The target is a Paenibacillus protein annotated as ribosomal protein S12, or possibly one domain of it. Its binding site is mostly helical, with a hydrophobic patch bordered by polar, largely acidic residues. The binder is a 124-residue nanobody, and both chains are numbered sequentially rather than by an antibody scheme. All structures and outcomes here are computed, not measured.

Target sequence: MLEQYPVEIWNGGKIHRINNSVIHLMRGQVYNIDGQSFFTFGGAASHDKEYRKEGKSWWRREMPSPEEYIEGLSNLEKADWKVDYIITHTCSTKALDFIKAQLNIHMDADEMHSYFKEMEQKLDYKQWYFGHFHHNFELPNKMRLLYTDMIRIY

Starting binder: EVQLVESGGRLVRTGGSLRLSCAASGFTFPINVMGWFRQAPGKEREVVAAISRSQRFIWHADFVKGRFTISRDNAKNTVYLQMNSLKPEDTAVYYCAAVVNEPIGGREVQFLYWGQGTQVTVSS

Modelled complex:
Amino acid sequence: MLEQYPVEIWNGGKIHRINNSVIHLMRGQVYNIDGQSFFTFGGAASHDKEYRKEGKSWWRREMPSPEEYIEGLSNLEKADWKVDYIITHTCSTKALDFIKAQLNIHMDADEMHSYFKEMEQKLDYKQWYFGHFHHNFELPNKMRLLYTDMIRIY
Amino acid sequence: EVQLVESGGRLVRTGGSLRLSCAASGFTFPINVMGWFRQAPGKEREVVAAISRSQRFIWHADFVKGRFTISRDNAKNTVYLQMNSLKPEDTAVYYCAAVVNEPIGGREVQFLYWGQGTQVTVSS
């Protein structure tokens, strides 16, 4: 589990160092990489959480802790609500609605989509990248869904 | 010594209103974010609402949206939670939280502070 790896500061934000070549960018962090600022927020709720378990538990480990939500806001407040790039696993409520229409699927929004909705309205950013949905396409409001595409950011 | 002290929790009837306060003292650095969290018995602590020092960001969890309003008085270092249309499922201990960046050893370290909590009980 990522919690077992030590936390350190890397380029201005918290990471878990897995080994000399691999790091995990933690939720709610702002990094400065090559003079560009990046807000990162990984993870999403499991779609299979009601199917997961003997003992009827579901996979709550994927949702952010209360601490992760509020610390992310503090980092953005410090950055005066301006970053160059946003990288998340899932997306805002508005982006989710667009994806549902494009893919003709039904999916309920959750707290994380709501959290990102408020960020979409308040942040000044150049581009927002996310995954999770196993497709590649561009969305309104400077957003891009990635799955198998490789892109150059800057 | 830093402290967060919640007040205002009590027993109220369904449909009633309460106003919670949390006074922050002993902080020498600005509090970037203040928030309210709650924990019902046997459940995990969950975020209720958060507000940034600049007040550019004000967020309410979906389960309280339209009923609860977070606000902040920076001059008093106090955060409030106005709770309207209370339901039995709002019964919980409500915790105040504050996030502060403090310089230590030439670096900024982010700290999360918690209050002791105030009990809100909503009866049928």

In the starting model, binder Val33, Phe37, Val47, Phe57 and Trp59 cover the patch, which includes target Tyr69, Ile70, Leu73, Trp81 and Tyr115. Binder Ser52, Arg53 and Ser54 hydrogen-bond to target Glu77. Each round mutates the baseline, the best design so far, and is compared with it.

## Round 1: E108D

Under E108D, the predicted interface becomes neither stronger nor weaker, and the baseline stays. In CDR3, both Glu108 and the shorter aspartate form a salt bridge with target Lys78, suggesting that either length serves. Elsewhere, binder Glu44 loses its bridge to target Arg60 at no evident cost.

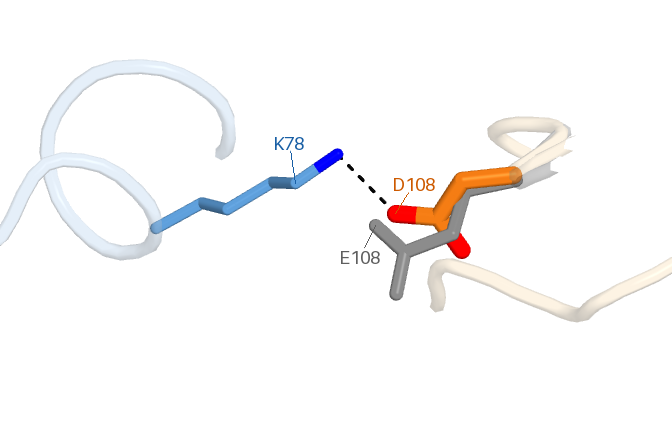
E108D beside target Lys78, with the old side chain gray, the new one orange and target residues blue. The close-ups each come from a single predicted structure, whose polar contacts are dashed; the text goes by what most predictions agree on, which may be fewer bonds.

## Round 2: F57I and L112Y

The F57I, L112Y variant is predicted to lose affinity and is dropped. In the baseline, CDR2 Phe57 lies against target Leu73, Trp81, Glu118, Met119 and Lys122, while CDR3 Leu112 meets target Glu67. The variant cannot be placed reliably, and neither mutation can be singled out.

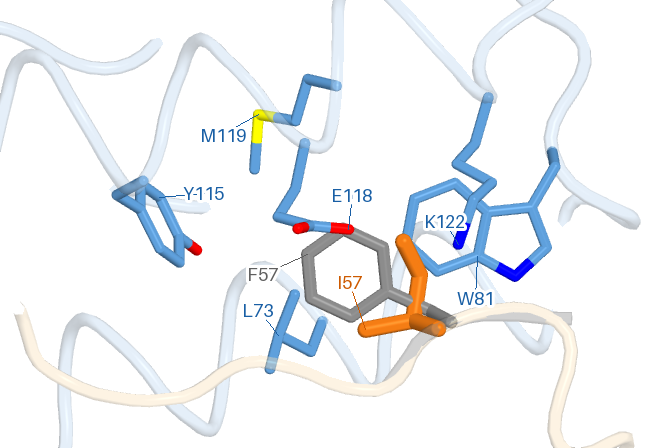
F57I among target Leu73, Trp81, Tyr115 and Met119.

## Round 3: R56Q

Modeling suggests that, upon R56Q, the binder retains its affinity, so the baseline stands. CDR2 Arg56 forms a salt bridge with target Asp80, hydrogen-bonds to its backbone and rests against target Trp81. Glutamine still hydrogen-bonds to Asp80 and touches Trp81, so the positive charge appears dispensable.

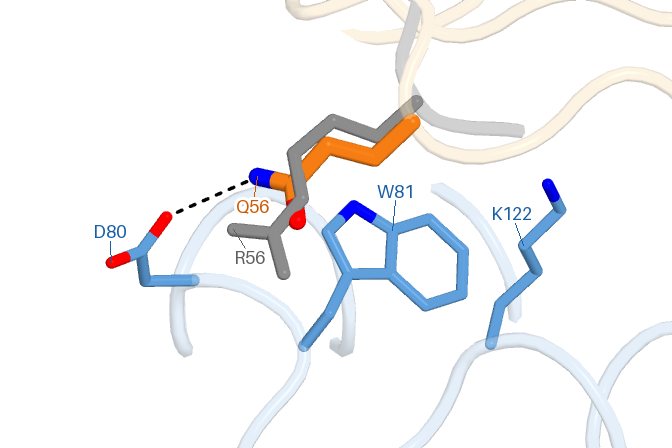
R56Q near target Asp80, Trp81 and Lys122.

## Round 4: S52D

S52D is expected to lower affinity sharply and is discarded. CDR2 Ser52 hydrogen-bonds to target Glu77. The variant yields no dependable complex, but aspartate would probably replace that bond with repulsion between carboxylates.

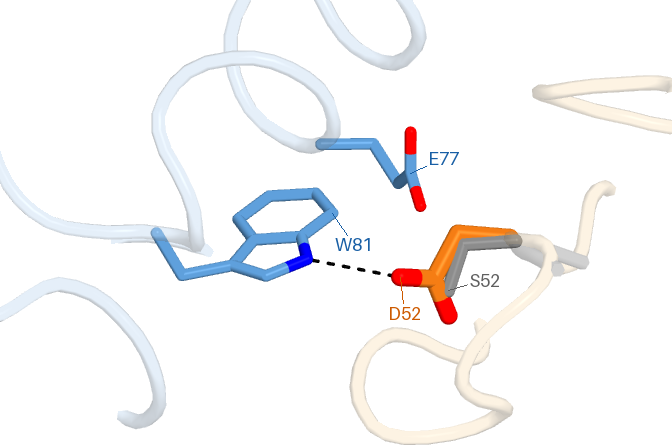
S52D beside target Glu77 and Trp81.

## Round 5: V33F and W59S

The variant assessed here carries V33F and W59S, and its predicted binding is far weaker than that of the baseline, which stays. CDR1 Val33 sits against target Ile70, Leu73 and Ser74, and CDR2 Trp59 covers target Tyr69, Glu111, Tyr115 and Glu118. Phenylalanine may crowd the helix, and serine may leave a gap, but no trustworthy pose emerges to show either.

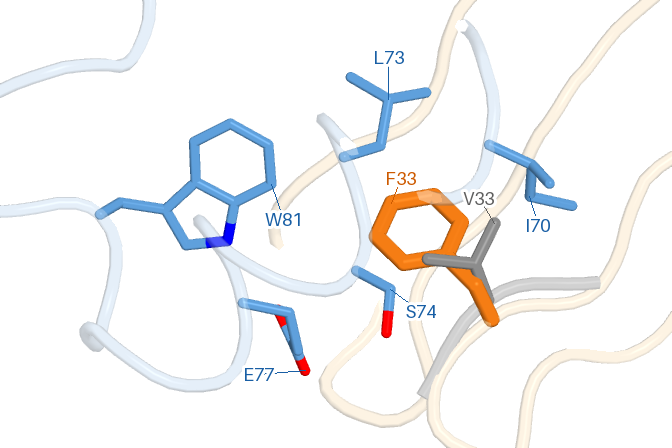
V33F facing target Ile70, Leu73 and Ser74.

## Round 6: V33L and R56E

Under V33L and R56E, the modeled interface becomes much weaker, and neither is kept. The binder's placement is uncertain. Leucine may be too long for the space beside target Ile70 and Leu73, while glutamate would bring a like charge toward target Asp80. Either could account for the loss.

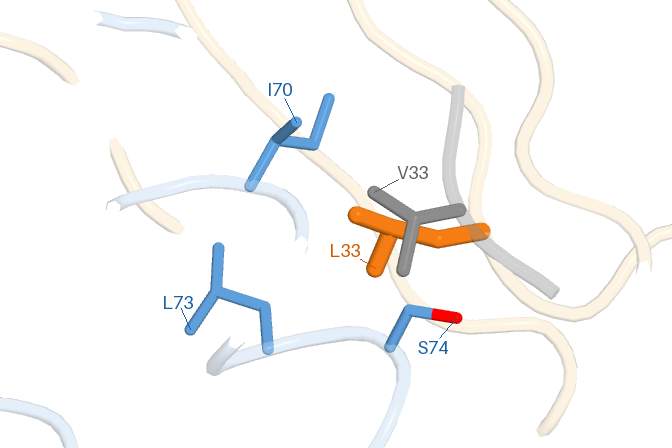
V33L beside target Ile70, Leu73 and Ser74.

## Round 7: A50D

The A50D variant is predicted to lose much of its affinity and is rejected. CDR2 Ala50 only grazes target Leu73. No reliable complex results, plausibly because burying a charge against this nonpolar surface strips away water without supplying a partner.

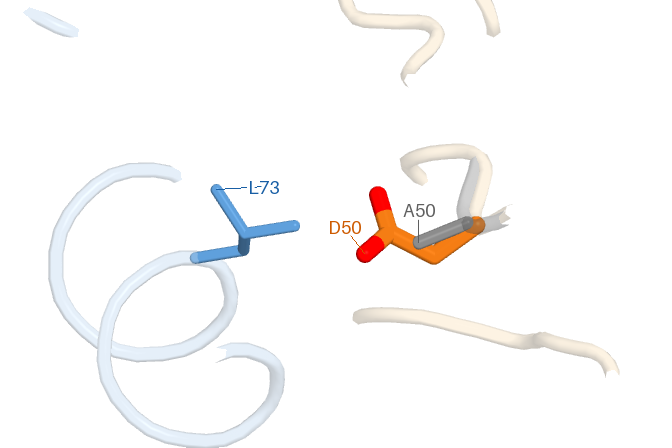
A50D laid onto the earlier design's pose, beside target Leu73.

## Round 8: L112I

Modeling suggests that, upon L112I, the binder gains affinity, and this variant becomes the baseline. Isoleucine keeps leucine's contact with target Glu67 and also reaches target Ile70. Branching nearer the backbone probably lets it cover more of the hydrophobic patch.

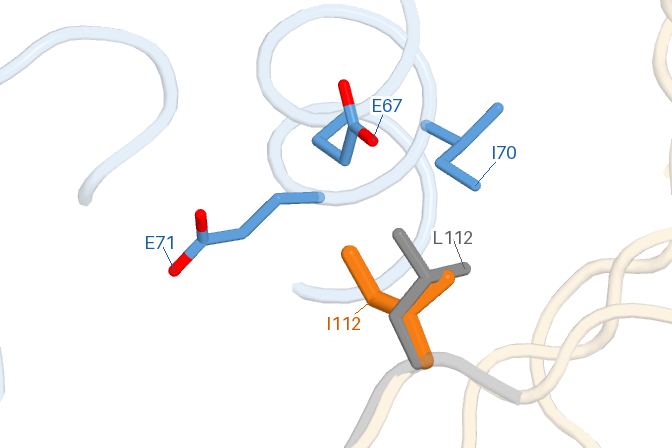
L112I near target Glu67, Ile70 and Glu71.

## Round 9: R107Y and I112H

Together, R107Y and I112H are expected to lower affinity and are not adopted. CDR3 Arg107 brushes target Ile9, whereas tyrosine finds no consistent partner. Binder His112 holds target Glu67 but gives up Ile70. Losing that hydrophobic contact is a likely cause, although the mutations are not tested separately.

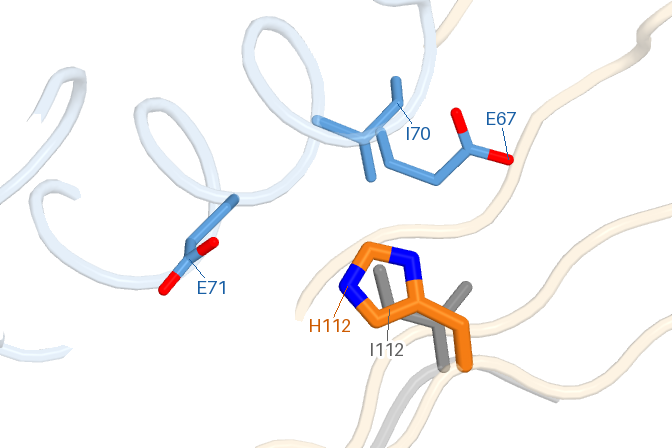
I112H near target Glu67, Ile70 and Glu71.

## Round 10: A50L

For the A50L variant, computed binding is stronger than that of the baseline, which it replaces. Where alanine hardly reaches target Leu73, leucine engages Tyr69, Ile70 and Leu73, apparently filling a nonpolar gap. This reading also fits the result with aspartate.

Neighboring contacts adjust as well. Binder Phe57 trades target Lys122 for Tyr115, binder Arg56 gains a backbone hydrogen bond with Lys122, and binder Arg53 loses its bond to target Glu77.

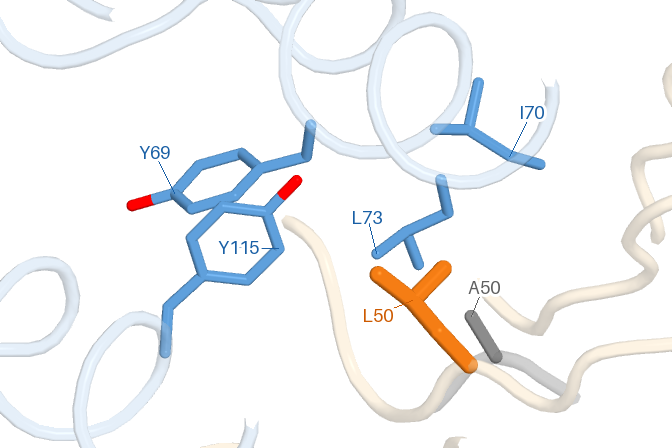
A50L among target Tyr69, Ile70, Leu73 and Tyr115.

## Round 11: R53Y and F57H

Under R53Y and F57H, the predicted interface becomes far weaker, and the baseline holds. CDR2 Arg53 makes only glancing contact with target Glu77, while binder Phe57 nestles among target Leu73, Trp81, Tyr115, Glu118 and Met119. The more polar histidine may suit this pocket poorly, but the variant has no credible pose, and tyrosine may contribute too.

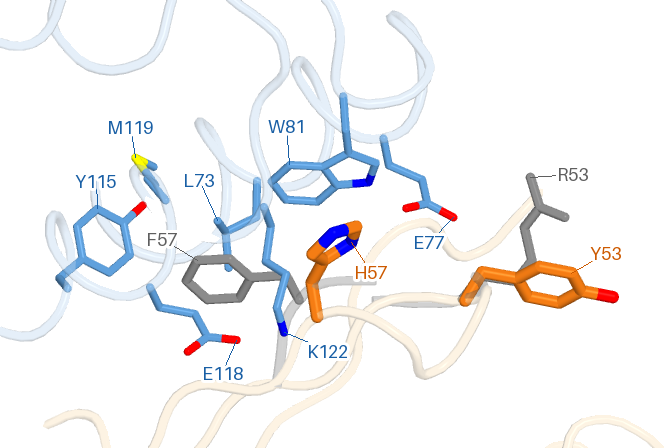
F57H and R53Y laid onto the earlier design's pose, near target Leu73, Glu77, Trp81 and Tyr115.

## Round 12: N32T and V33A

The N32T, V33A variant is predicted to gain affinity and becomes the baseline. Both CDR1 positions keep their target partners: threonine hydrogen-bonds to Ser74 and touches Glu77, and alanine meets Ile70, Leu73 and Ser74.

The new contacts arise elsewhere. Binder Leu50 reaches target Tyr115, binder Ser52 meets target Leu73, and binder Asn101 hydrogen-bonds to target Lys78. Smaller side chains may let the binder settle closer, though neither mutation can be credited alone.

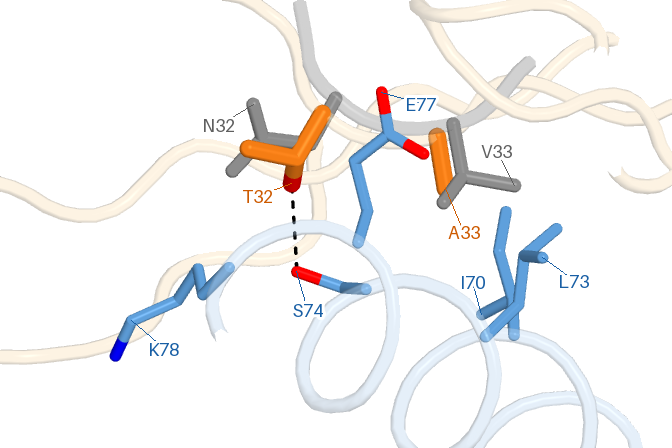
N32T and V33A facing target Ile70, Leu73, Ser74, Glu77 and Lys78.

## Round 13: R56I

Modeling suggests that, upon R56I, the binder loses a great deal of affinity, so arginine stays. Arg56 engages target Asp80, Trp81 and Lys122, whereas isoleucine lies against Lys117, Glu118 and Gln121 in a shifted pose. Binder Thr32 also loses target Ser74, and binder Ala33 loses target Ile70. Since glutamine is tolerated in round 3, hydrogen bonding to Asp80 probably helps hold the binder in register.

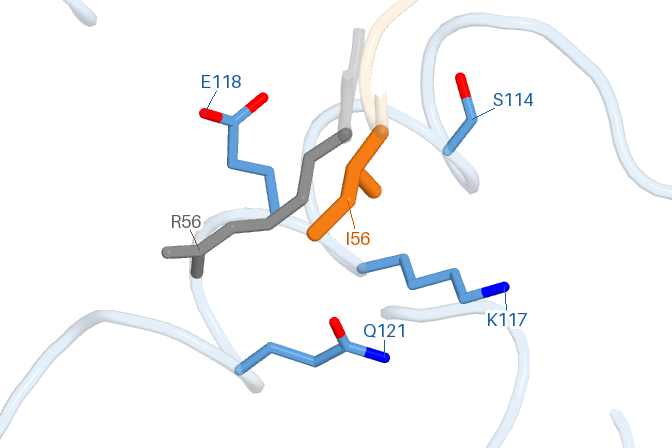
R56I with the old binder laid onto the new pose, near target Ser114, Lys117, Glu118 and Gln121.

## Round 14: F57H

F57H alone is expected to lower affinity and is set aside. Of phenylalanine's partners in the pocket, histidine keeps only target Trp81, and binder Leu50 also loses target Tyr115. The smaller, polar ring seems unable to fill this largely hydrophobic space.

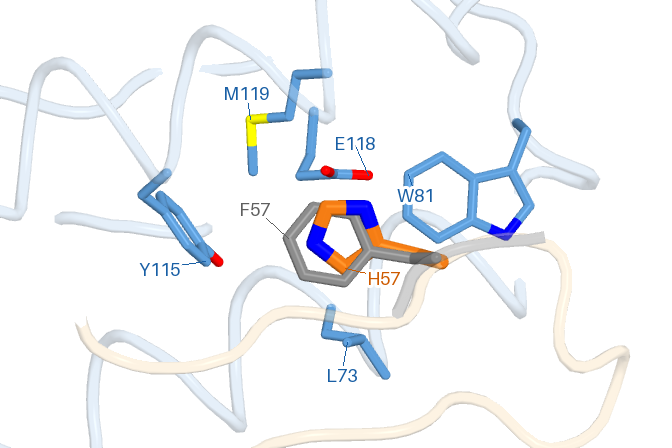
F57H among target Leu73, Trp81, Tyr115, Glu118 and Met119.

## Round 15: A33V and F111K

With A33V and F111K, predicted binding is on par with that of the baseline, which is retained. Valine touches the same target residues as alanine, and CDR3 position 111 has no persistent target contact before or after. The Ser52 and Asn101 contacts that the binder gains in round 12 disappear without evident penalty, so they may not explain that gain.

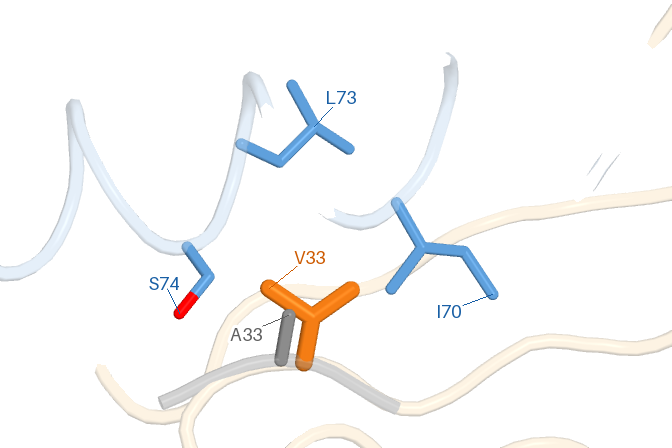
A33V beside target Ile70, Leu73 and Ser74.

## Round 16: T32D and F57M

Under T32D and F57M, the modeled interface becomes neither stronger nor weaker, leaving the baseline in place. Methionine preserves phenylalanine's pocket contacts, suggesting that a ring is not essential. Aspartate keeps the hydrogen bond to target Ser74 but sits near the like charge of target Glu77. Elsewhere, binder Trp59 gains target Tyr69, while binder Arg56 loses its salt bridge to target Asp80, so opposing effects may cancel.

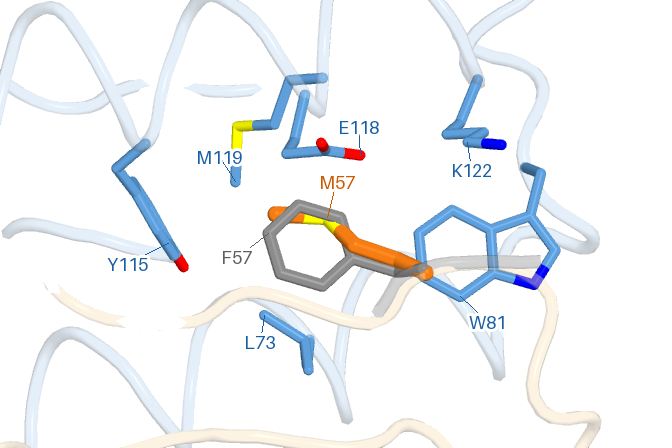
F57M among target Leu73, Trp81, Tyr115 and Met119.

## Round 17: F57W

The F57W variant is predicted to lose affinity and is not kept. Tryptophan still touches target Leu73, Trp81, Tyr115 and Glu118 but misses Met119. Binder Leu50 also loses target Tyr115, and binder Gln110 loses target Glu71. The larger ring may seat less well and disturb packing beyond the pocket.

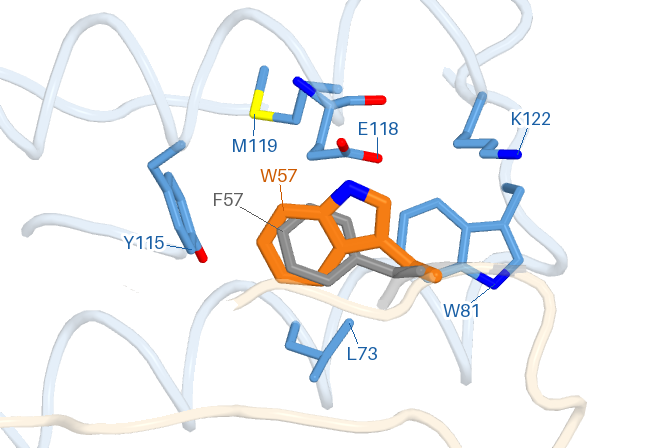
F57W among target Leu73, Trp81, Tyr115, Glu118 and Met119.

## Final design

The best design comes from round 12 and carries N32T, V33A, A50L and L112I. Its interface is modeled with confidence, and its predicted binding is far better than that of the starting binder.

Final binder: EVQLVESGGRLVRTGGSLRLSCAASGFTFPITAMGWFRQAPGKEREVVALISRSQRFIWHADFVKGRFTISRDNAKNTVYLQMNSLKPEDTAVYYCAAVVNEPIGGREVQFIYWGQGTQVTVSS

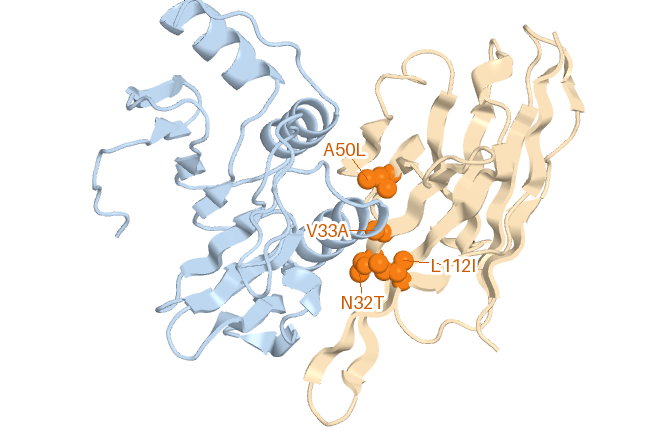
The final complex, with the target pale blue, the binder pale orange and side chains that differ from the start as orange spheres.

## What the target favors

The predictions favor well-fitted nonpolar side chains over the target's hydrophobic patch. On the binder, this means leucine at 50 against target Tyr69, Ile70, Leu73 and Tyr115, isoleucine at 112 reaching Ile70, and phenylalanine, or perhaps methionine, at 57 beside Trp81 and Met119. Alanine or valine suits position 33. Binder Trp59 provides broad contact, although its contribution is never isolated.

Around the patch, the models favor polar partners: binder Thr32 for target Ser74, Ser52 for target Glu77, arginine or glutamine at 56 for target Asp80, and either acid at 108 for target Lys78.

They disfavor aspartate at binder positions 50 and 52, isoleucine at 56, and histidine or tryptophan at 57. Larger residues at 33, glutamate at 56, isoleucine at 57, serine at 59 and aromatic rings at 112 also look unfavorable, though that evidence comes only from paired mutations.